Q: The target is 14470_t:CDS:1 from Acaulospora morrowiae, possibly just one domain of it: MSETNDPTLVKKIQDYFDNPPDSEFHLMAFLQRTKVLYASGKKCVFELVVKKEECNRMNSLFGGSVATIIDILSTATLISSQDTRYRDGGVSTDLAISYVSTVGIGDTIVIECVNYRIGKSLANTYTLIKEKTTGRVVATAQHTKYCSKH

The starting design is a 91-residue minibinder: SKEYEEMKKVASEYLDLLAKNIKSKKYVSKFATFFKHGLKSGDADPETLYNVLELYADSLVKFYKKNAKSKLSEEEFKKKLLEIIEKLKKI

In silico complex, binder last:
């Protein structure tokens, strides 16, 4: 896996977020507001402004929304590795999330996803979410994917 | 808590509706992830779940149109979906 930013890969991922196929449920509001800052095949970095539709009644980012963001963006990061075994994103077997702090409407979060193992049967992705201005940790996660085609 | 148990019941009804009517297990599992982690996060409440699920409703109905495994019309599916979601307002 490359450890250098690939602007062509960044554009490919961004084009997909901006214009997902009609046949897929990738039209969640947050994808159209997600900016791809970095993509190397091993790592992606994304940026998202928190909006009310992802928040609880206290206007903080809802934990279910955090899980959805992590699930989708870590899967996109695995697919970006271009490993043919995980071209379809694999099958989620475990997603473990630590909720560290809250963010509110108008805050910008930076989501870093890293493929730290891409194996024959399993792939493992780590996610770290920080608030952009302060660097405060919002959440961490481990996501395990199973290769359905092996 | 009683509130937690009622939200969990609505989540089960929602997931059952999807599993019975939508072909894609991958799609249903994304909502299962949302509910599992949302209910565990400590900040779930009926109003929050209602607002998020209502946000998803139009895109879910569009997805159903192209991925149905049942004979329900798009309109009938939407009605059943909204009836389940509306239960959150009564918790």
């Amino acid at each position: 896996m490359s450890e250098t930013n690939d602007p062509t890969l960044v554009k490919k991922i961004q084009d997909y977020f901006d214009n997902p196929p009609d046949s897929e449920f990738h039209l969640m509001a947050f994808l159209q507001r997600t900016k791809v800052l970095y993509a190397s095949g091993k790592k992606c970095v994304f940026e998202l402004v928190v909006k009310k539709e992802e928040c609880n009644r206290m206007n903080s980012l809802f934990g279910g929304s955090v899980a959805t963001i992590i699930d989708i963006l870590s899967t996109a990061t695995l697919i970006s590795s271009q490993d043919t075994r995980y071209r379809d994103g694999g099958v989620s077997t475990d997603l473990a999330i630590s909720y560290v702090s809250t963010v509110g409407i108008g805050d910008t979060i930076v989501i870093e996803c890293v493929n730290y193992r891409i194996g024959k049967s399993l792939a493992n992705t780590y996610t770290l979410i920080k608030e952009k201005t302060t660097g405060r940790v919002v959440a961490t996660a481990q996501h395990t994917k199973y290769c359905s085609k092996h | 808590s009683k509130e937690y148990e009622e939200m969990k019941k609505v989540a089960s009804e929602y997931l059952d509706l999807l599993a019975k009517n939508i072909k894609s297990k991958k799609y249903v599992s994304k909502f299962a992830t949302f509910f599992k982690h949302g209910l565990k996060s400590g900040d779930a409440d009926p109003e929050t779940l209602y607002n998020v699920l209502e946000l998803y409703a139009d895109s879910l109905v569009k997805f159903y149109k192209k991925n149905a495994k049942s004979k329900l019309s798009e309109e009938e599916f939407k009605k059943k979906l909204l009836e389940i979601i509306e239960k959150l307002k009564k918790i």

What is the site like?

A: Binder helices 2 and 3 and their connecting loop cover a patch of target helices, strands and loops. It mixes hydrophobic residues such as F25 and F62 with polar ones such as N56 and R57. All structures and outcomes here are computed, not measured.

Q: Each round modifies the best design so far. What does H37→L do to complex formation?

A: It is predicted to be disfavoured. In helix 2, leucine keeps histidine's contacts with target A67, L95 and I97, but cannot hydrogen-bond to the L95 backbone, which probably explains the loss.

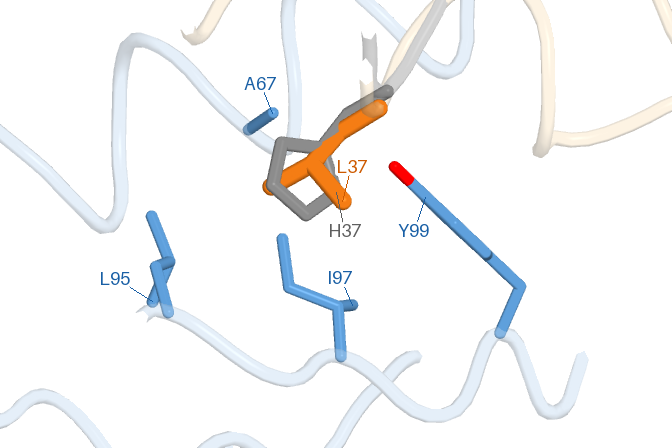
H37→L near target A67, L95 and I97, with the old side chain gray, the new one orange and target residues blue. Here and below, any dashes link polar atoms that lie close in one sampled model; the discussion ignores those that don't recur across predictions.

Q: Verdict on A19→S/K30→Y?

A: Predicted beneficial, and both replacements carry forward. Position 19, in helix 1, makes no lasting target contact either way. In helix 2, tyrosine rests against target D71 and I72, which lysine only grazes, and binder T33 gains a hydrogen bond to D71. The ring is the likelier contributor, though it is not tested alone.

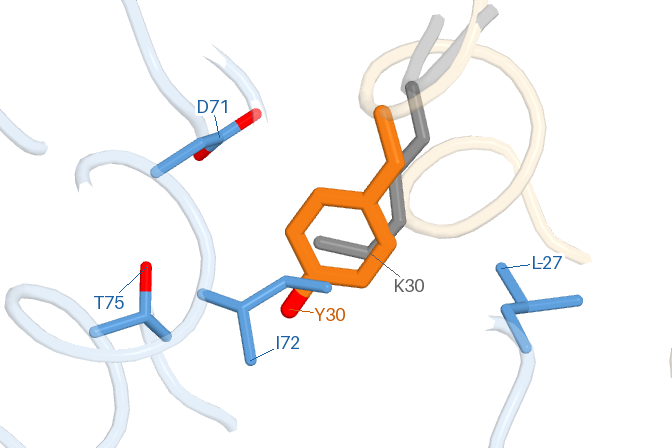
K30→Y beside target D71 and I72.

Q: Would binding stay the same with F34→M/D43→T?

A: No, it is predicted to fall sharply. Methionine in helix 2 keeps phenylalanine's contacts with target F62 and G64. In the loop, threonine loses aspartate's hydrogen bonds to target N56 and the G63 backbone. Either replacement could contribute.

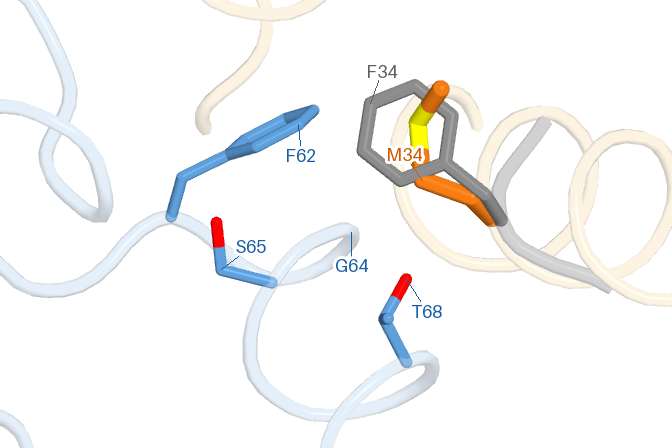
F34→M near target F62 and G64.

Q: How does G38→D/T48→Y affect complex formation?

A: It is predicted to be strongly disfavoured. G38, in helix 2, skims target F62, G63 and G64. T48, in helix 3, touches target N56 and F62 and hydrogen-bonds to the R57 backbone. The variant has no reliably modelled placement, so crowding is only a guess.

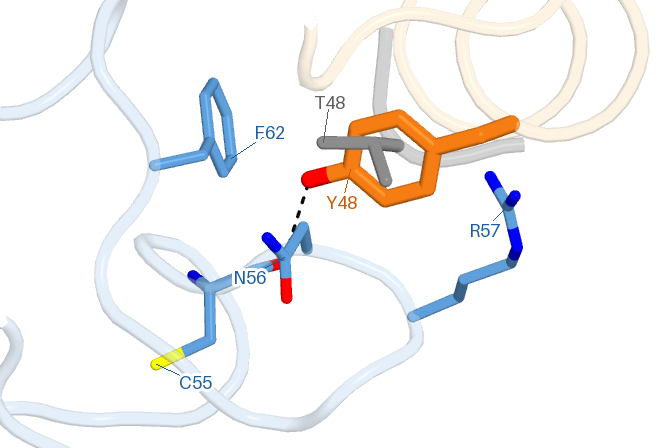
T48→Y with target N56, R57 and F62.

Q: Verdict on G38→A?

A: Predicted detrimental. The added methyl reaches target F62, but binder L49 loses that ring and binder K66 loses target D22. The new contact may cost more than it brings.

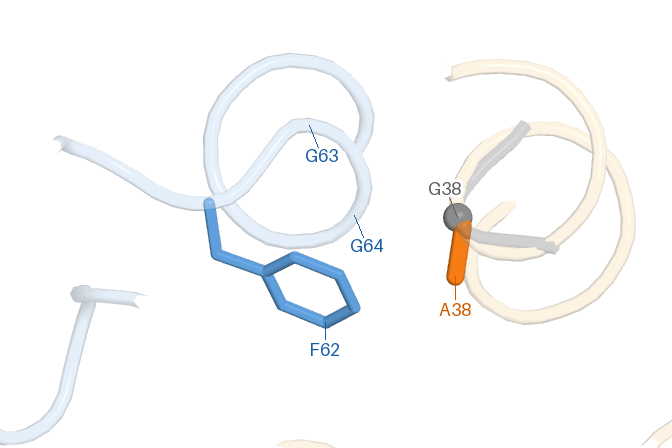
G38→A beside target F62, G63 and G64.

Q: Would F34→Q/Y56→F leave binding unchanged?

A: No, a large decrease is predicted. Glutamine trades contact with target F62 and G64 for a hydrogen bond to T68. In helix 3, phenylalanine sits more firmly against target L27 than tyrosine does. Losing the hydrophobic ring at 34 is a plausible but unisolated cause.

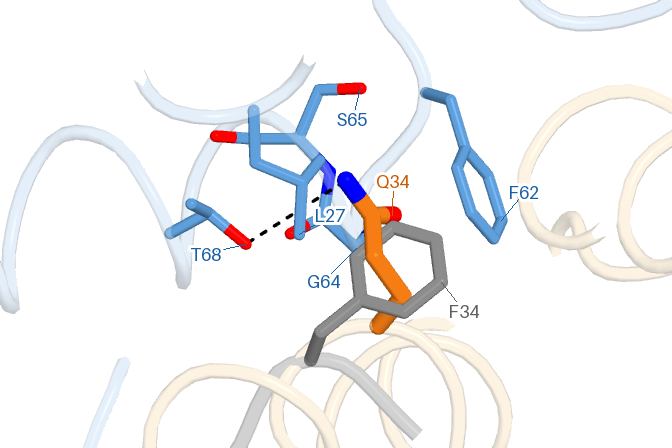
F34→Q among target F62, G64 and T68.

Q: What is expected of complex formation with A44→M?

A: It is predicted to be strongly disfavoured. Methionine still touches target F62 from the loop, but binder S41, D43 and L49 lose interactions with target G63, N56 and F62, respectively. Its bulk seems to unsettle the loop, despite gains elsewhere.

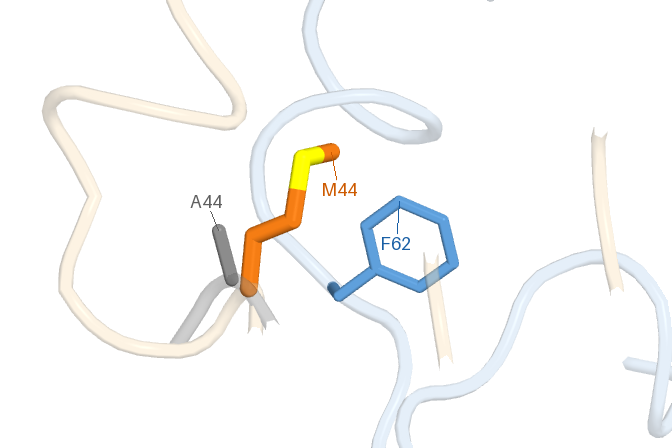
A44→M next to target F62.

Q: Verdict on A44→R?

A: Predicted detrimental. Arginine only brushes target F62, where alanine sits snugly, and binder S41 loses target G63 and Y99. Again, a long side chain appears to fit poorly.

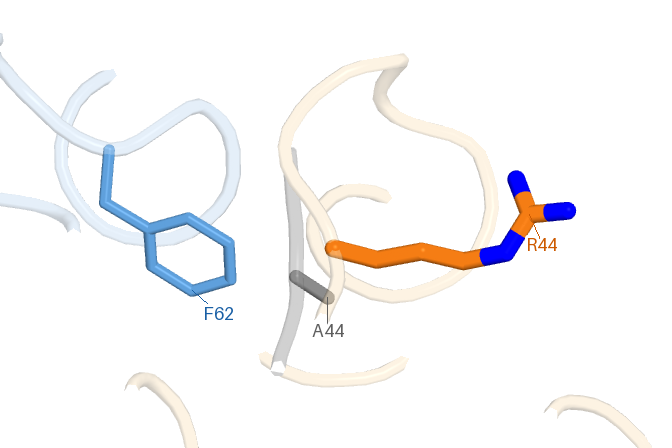
A44→R next to target F62.

Q: If D43→N/E47→D were the only difference, would binding hold?

A: No, it is predicted to drop steeply. Asparagine hydrogen-bonds to the backbone of target L61 and G63, but loses N56. In helix 3, position 47 goes from no stable contact to a salt bridge with target R57. Those gains apparently fail to compensate.

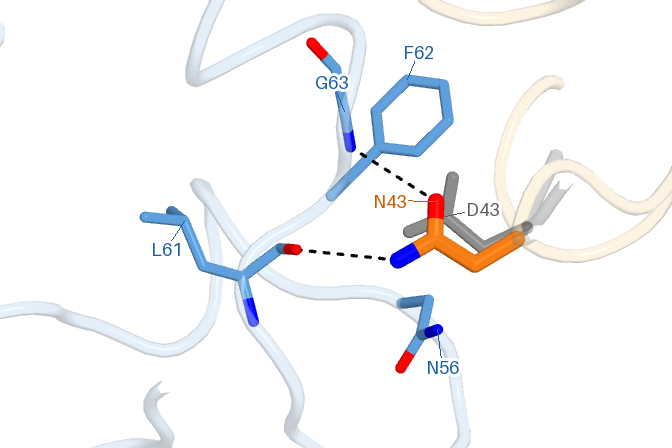
D43→N among target N56, L61, F62 and G63.

Q: What happens to complex formation with D43→Q?

A: It is predicted to be strongly disfavoured. Glutamine keeps the hydrogen bond to target N56 but loses F62 and the G63 backbone. With the threonine and asparagine variants, this suggests that aspartate's length and charge together suit the spot.

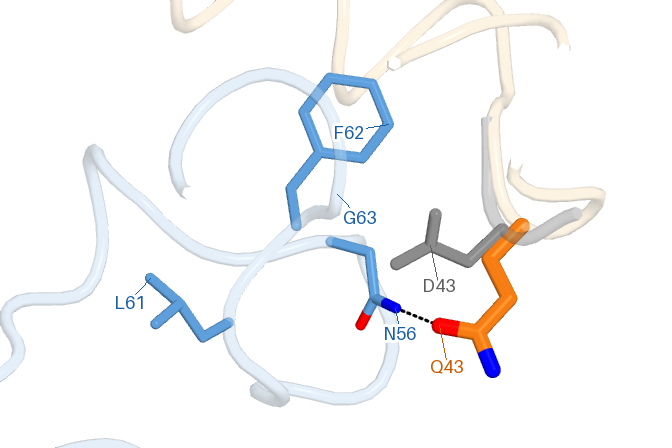
D43→Q near target N56, F62 and G63.

Q: Verdict on K26→M/Y27→V?

A: Predicted roughly neutral, so neither is kept. In helix 2, methionine gives up lysine's hydrogen bond to the target D88 backbone, while valine leans on target F25, which tyrosine only skims here. The effects may cancel, or both be small.

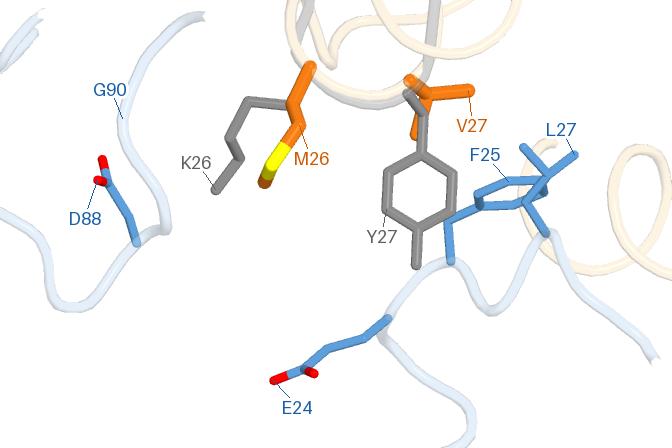
K26→M/Y27→V near target F25 and D88.

Q: Would binding remain the same with G38→V/Y56→G?

A: Yes, about the same is predicted, and neither is kept. Valine lightly touches target F62 and G64, and position 56 swaps a faint contact with target L27 for one with H26. Binder D43 loses its bond to target N56, while binder Y27 gains target D22 and M28. The contacts do not explain why this pair is tolerated when G38→A is not.

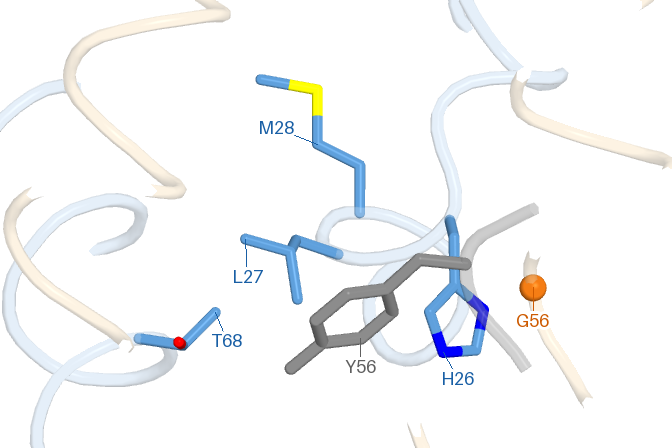
Y56→G near target H26 and L27.

Q: How does complex formation respond to A44→W/Y56→W?

A: It is predicted to be strongly disfavoured. W56 reaches further over target H26 and L27, and W44 still meets target F62. But binder S41, D43 and L49 lose the same interactions as with A44→M, again suggesting too much bulk in the loop.

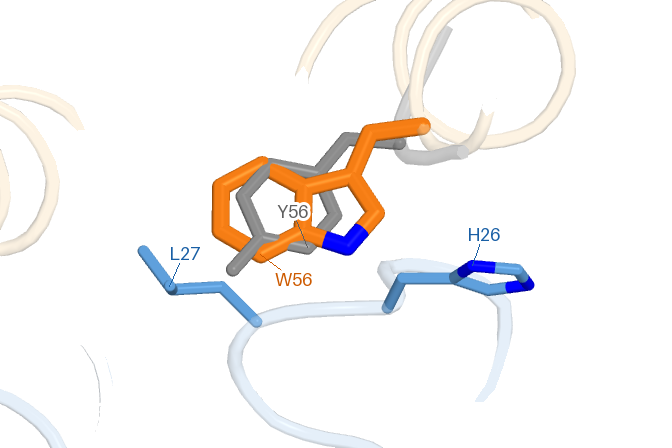
Y56→W near target H26 and L27, with the old binder laid onto the new pose.

Q: Verdict on V52→F?

A: Predicted beneficial, and it joins the best design so far. From helix 3, valine scarcely reaches target E53, whereas phenylalanine lies against E53, E54, C55 and F62. The ring probably fills vacant space. Binder L55, S59 and K66 also gain contacts around target E24 and H26.

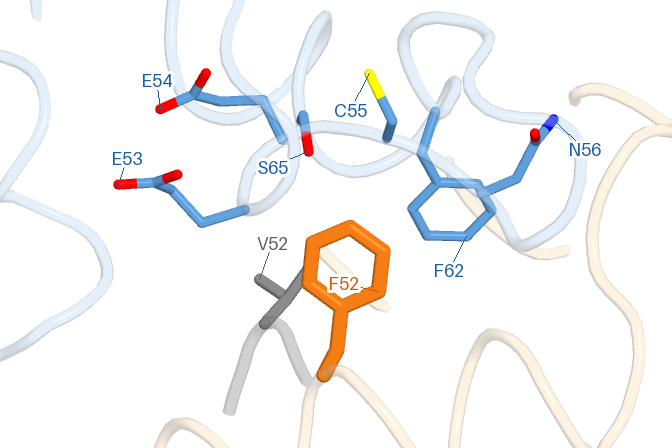
V52→F among target E53, E54, C55 and F62.

Q: Would F34→H/L55→I leave binding as it is?

A: No, a large decrease is predicted. Histidine abandons target L27, F62 and G64 to hydrogen-bond with T68 and D71. In helix 3, isoleucine keeps target E53 but loses H26. The binder shifts, and its T33 loses target D71. As with glutamine, polar bonds seem a poor substitute for the ring at 34, though neither replacement is isolated.

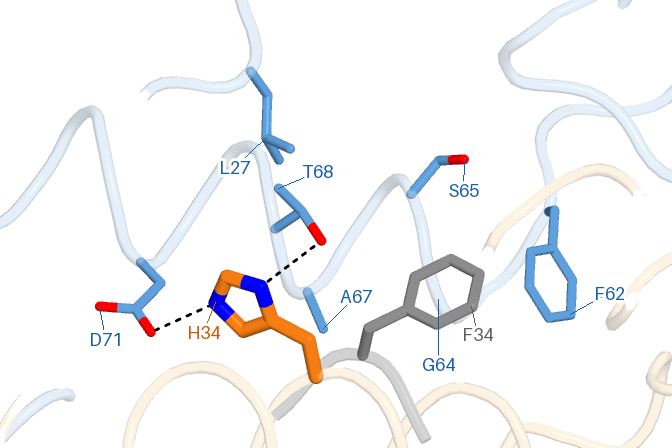
F34→H near target F62, T68 and D71.

Q: What does S41→A/A44→L mean for complex formation?

A: It is predicted to be disfavoured. Alanine in helix 2 keeps serine's contacts with target G63 and Y99. Leucine touches target F62, but binder T48 and L49 lose it, consistent with crowding at 44.

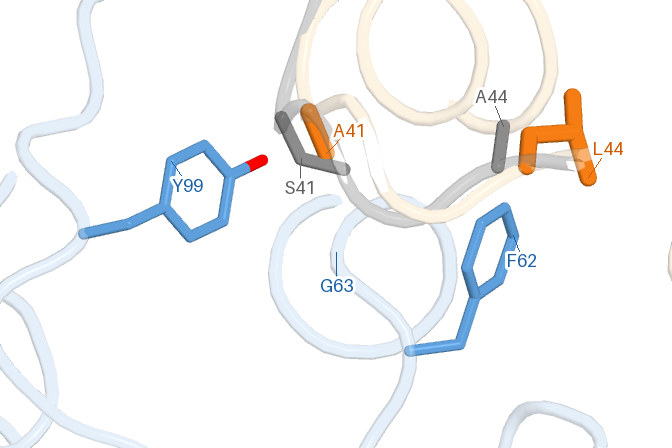
S41→A/A44→L beside target F62, G63 and Y99.

Q: Verdict on Y27→R/Y30→R?

A: Predicted detrimental. R30 forms a salt bridge with target D71 and keeps I72, but neither arginine retains tyrosine's close contact with target F25. The added charge apparently does not repay that loss.

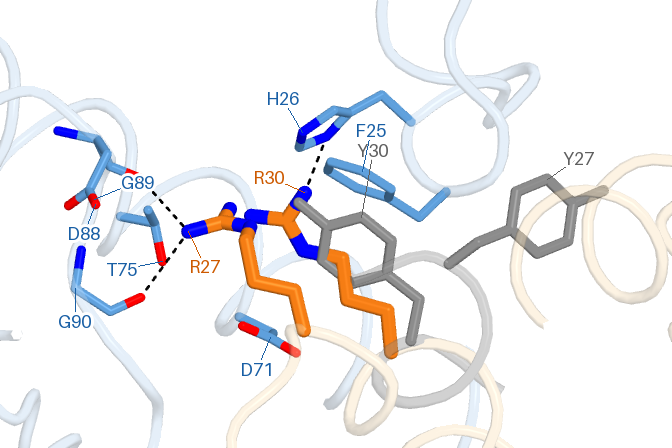
Y27→R/Y30→R near target F25, D71 and D88.

Q: Which design comes out best?

A: The one carrying A19→S/K30→Y/V52→F, predicted to bind better than the start, with a confidently modelled interface: SKEYEEMKKVASEYLDLLSKNIKSKKYVSYFATFFKHGLKSGDADPETLYNFLELYADSLVKFYKKNAKSKLSEEEFKKKLLEIIEKLKKI

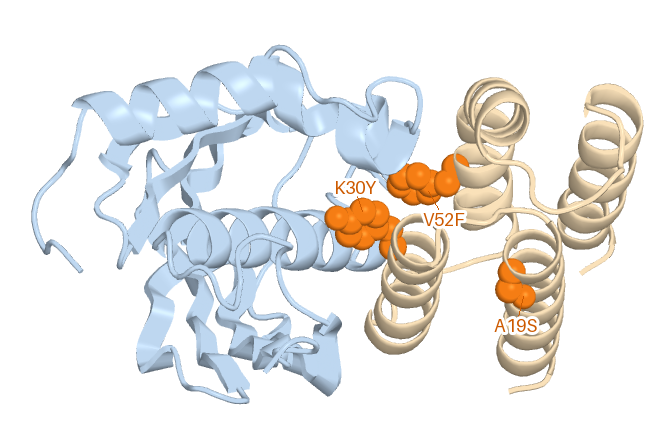
The final complex, with the target pale blue, the binder pale orange and side chains that differ from the start as orange spheres.

Q: What does this target want from a binder?

A: The predictions favour aromatic side chains on its hydrophobic surfaces: binder Y30 against target F25 and I72, F34 against L27, F62 and G64, and F52 between E53 and F62. The evidence is cleanest for F52, since 30 and 34 change only alongside other positions.

They also favour precisely placed polar groups: binder H37 bonding to the target L95 backbone, and D43 to N56 and the G63 backbone. Binder T48 and D45 engage target R57, though their individual worth is untested. Position 44 does best as a small alanine against target F62, and glycine remains a sound choice at 38.

They argue against bulk at 44, even close relatives of aspartate at 43, and trading aromatic contact for a new hydrogen bond or salt bridge.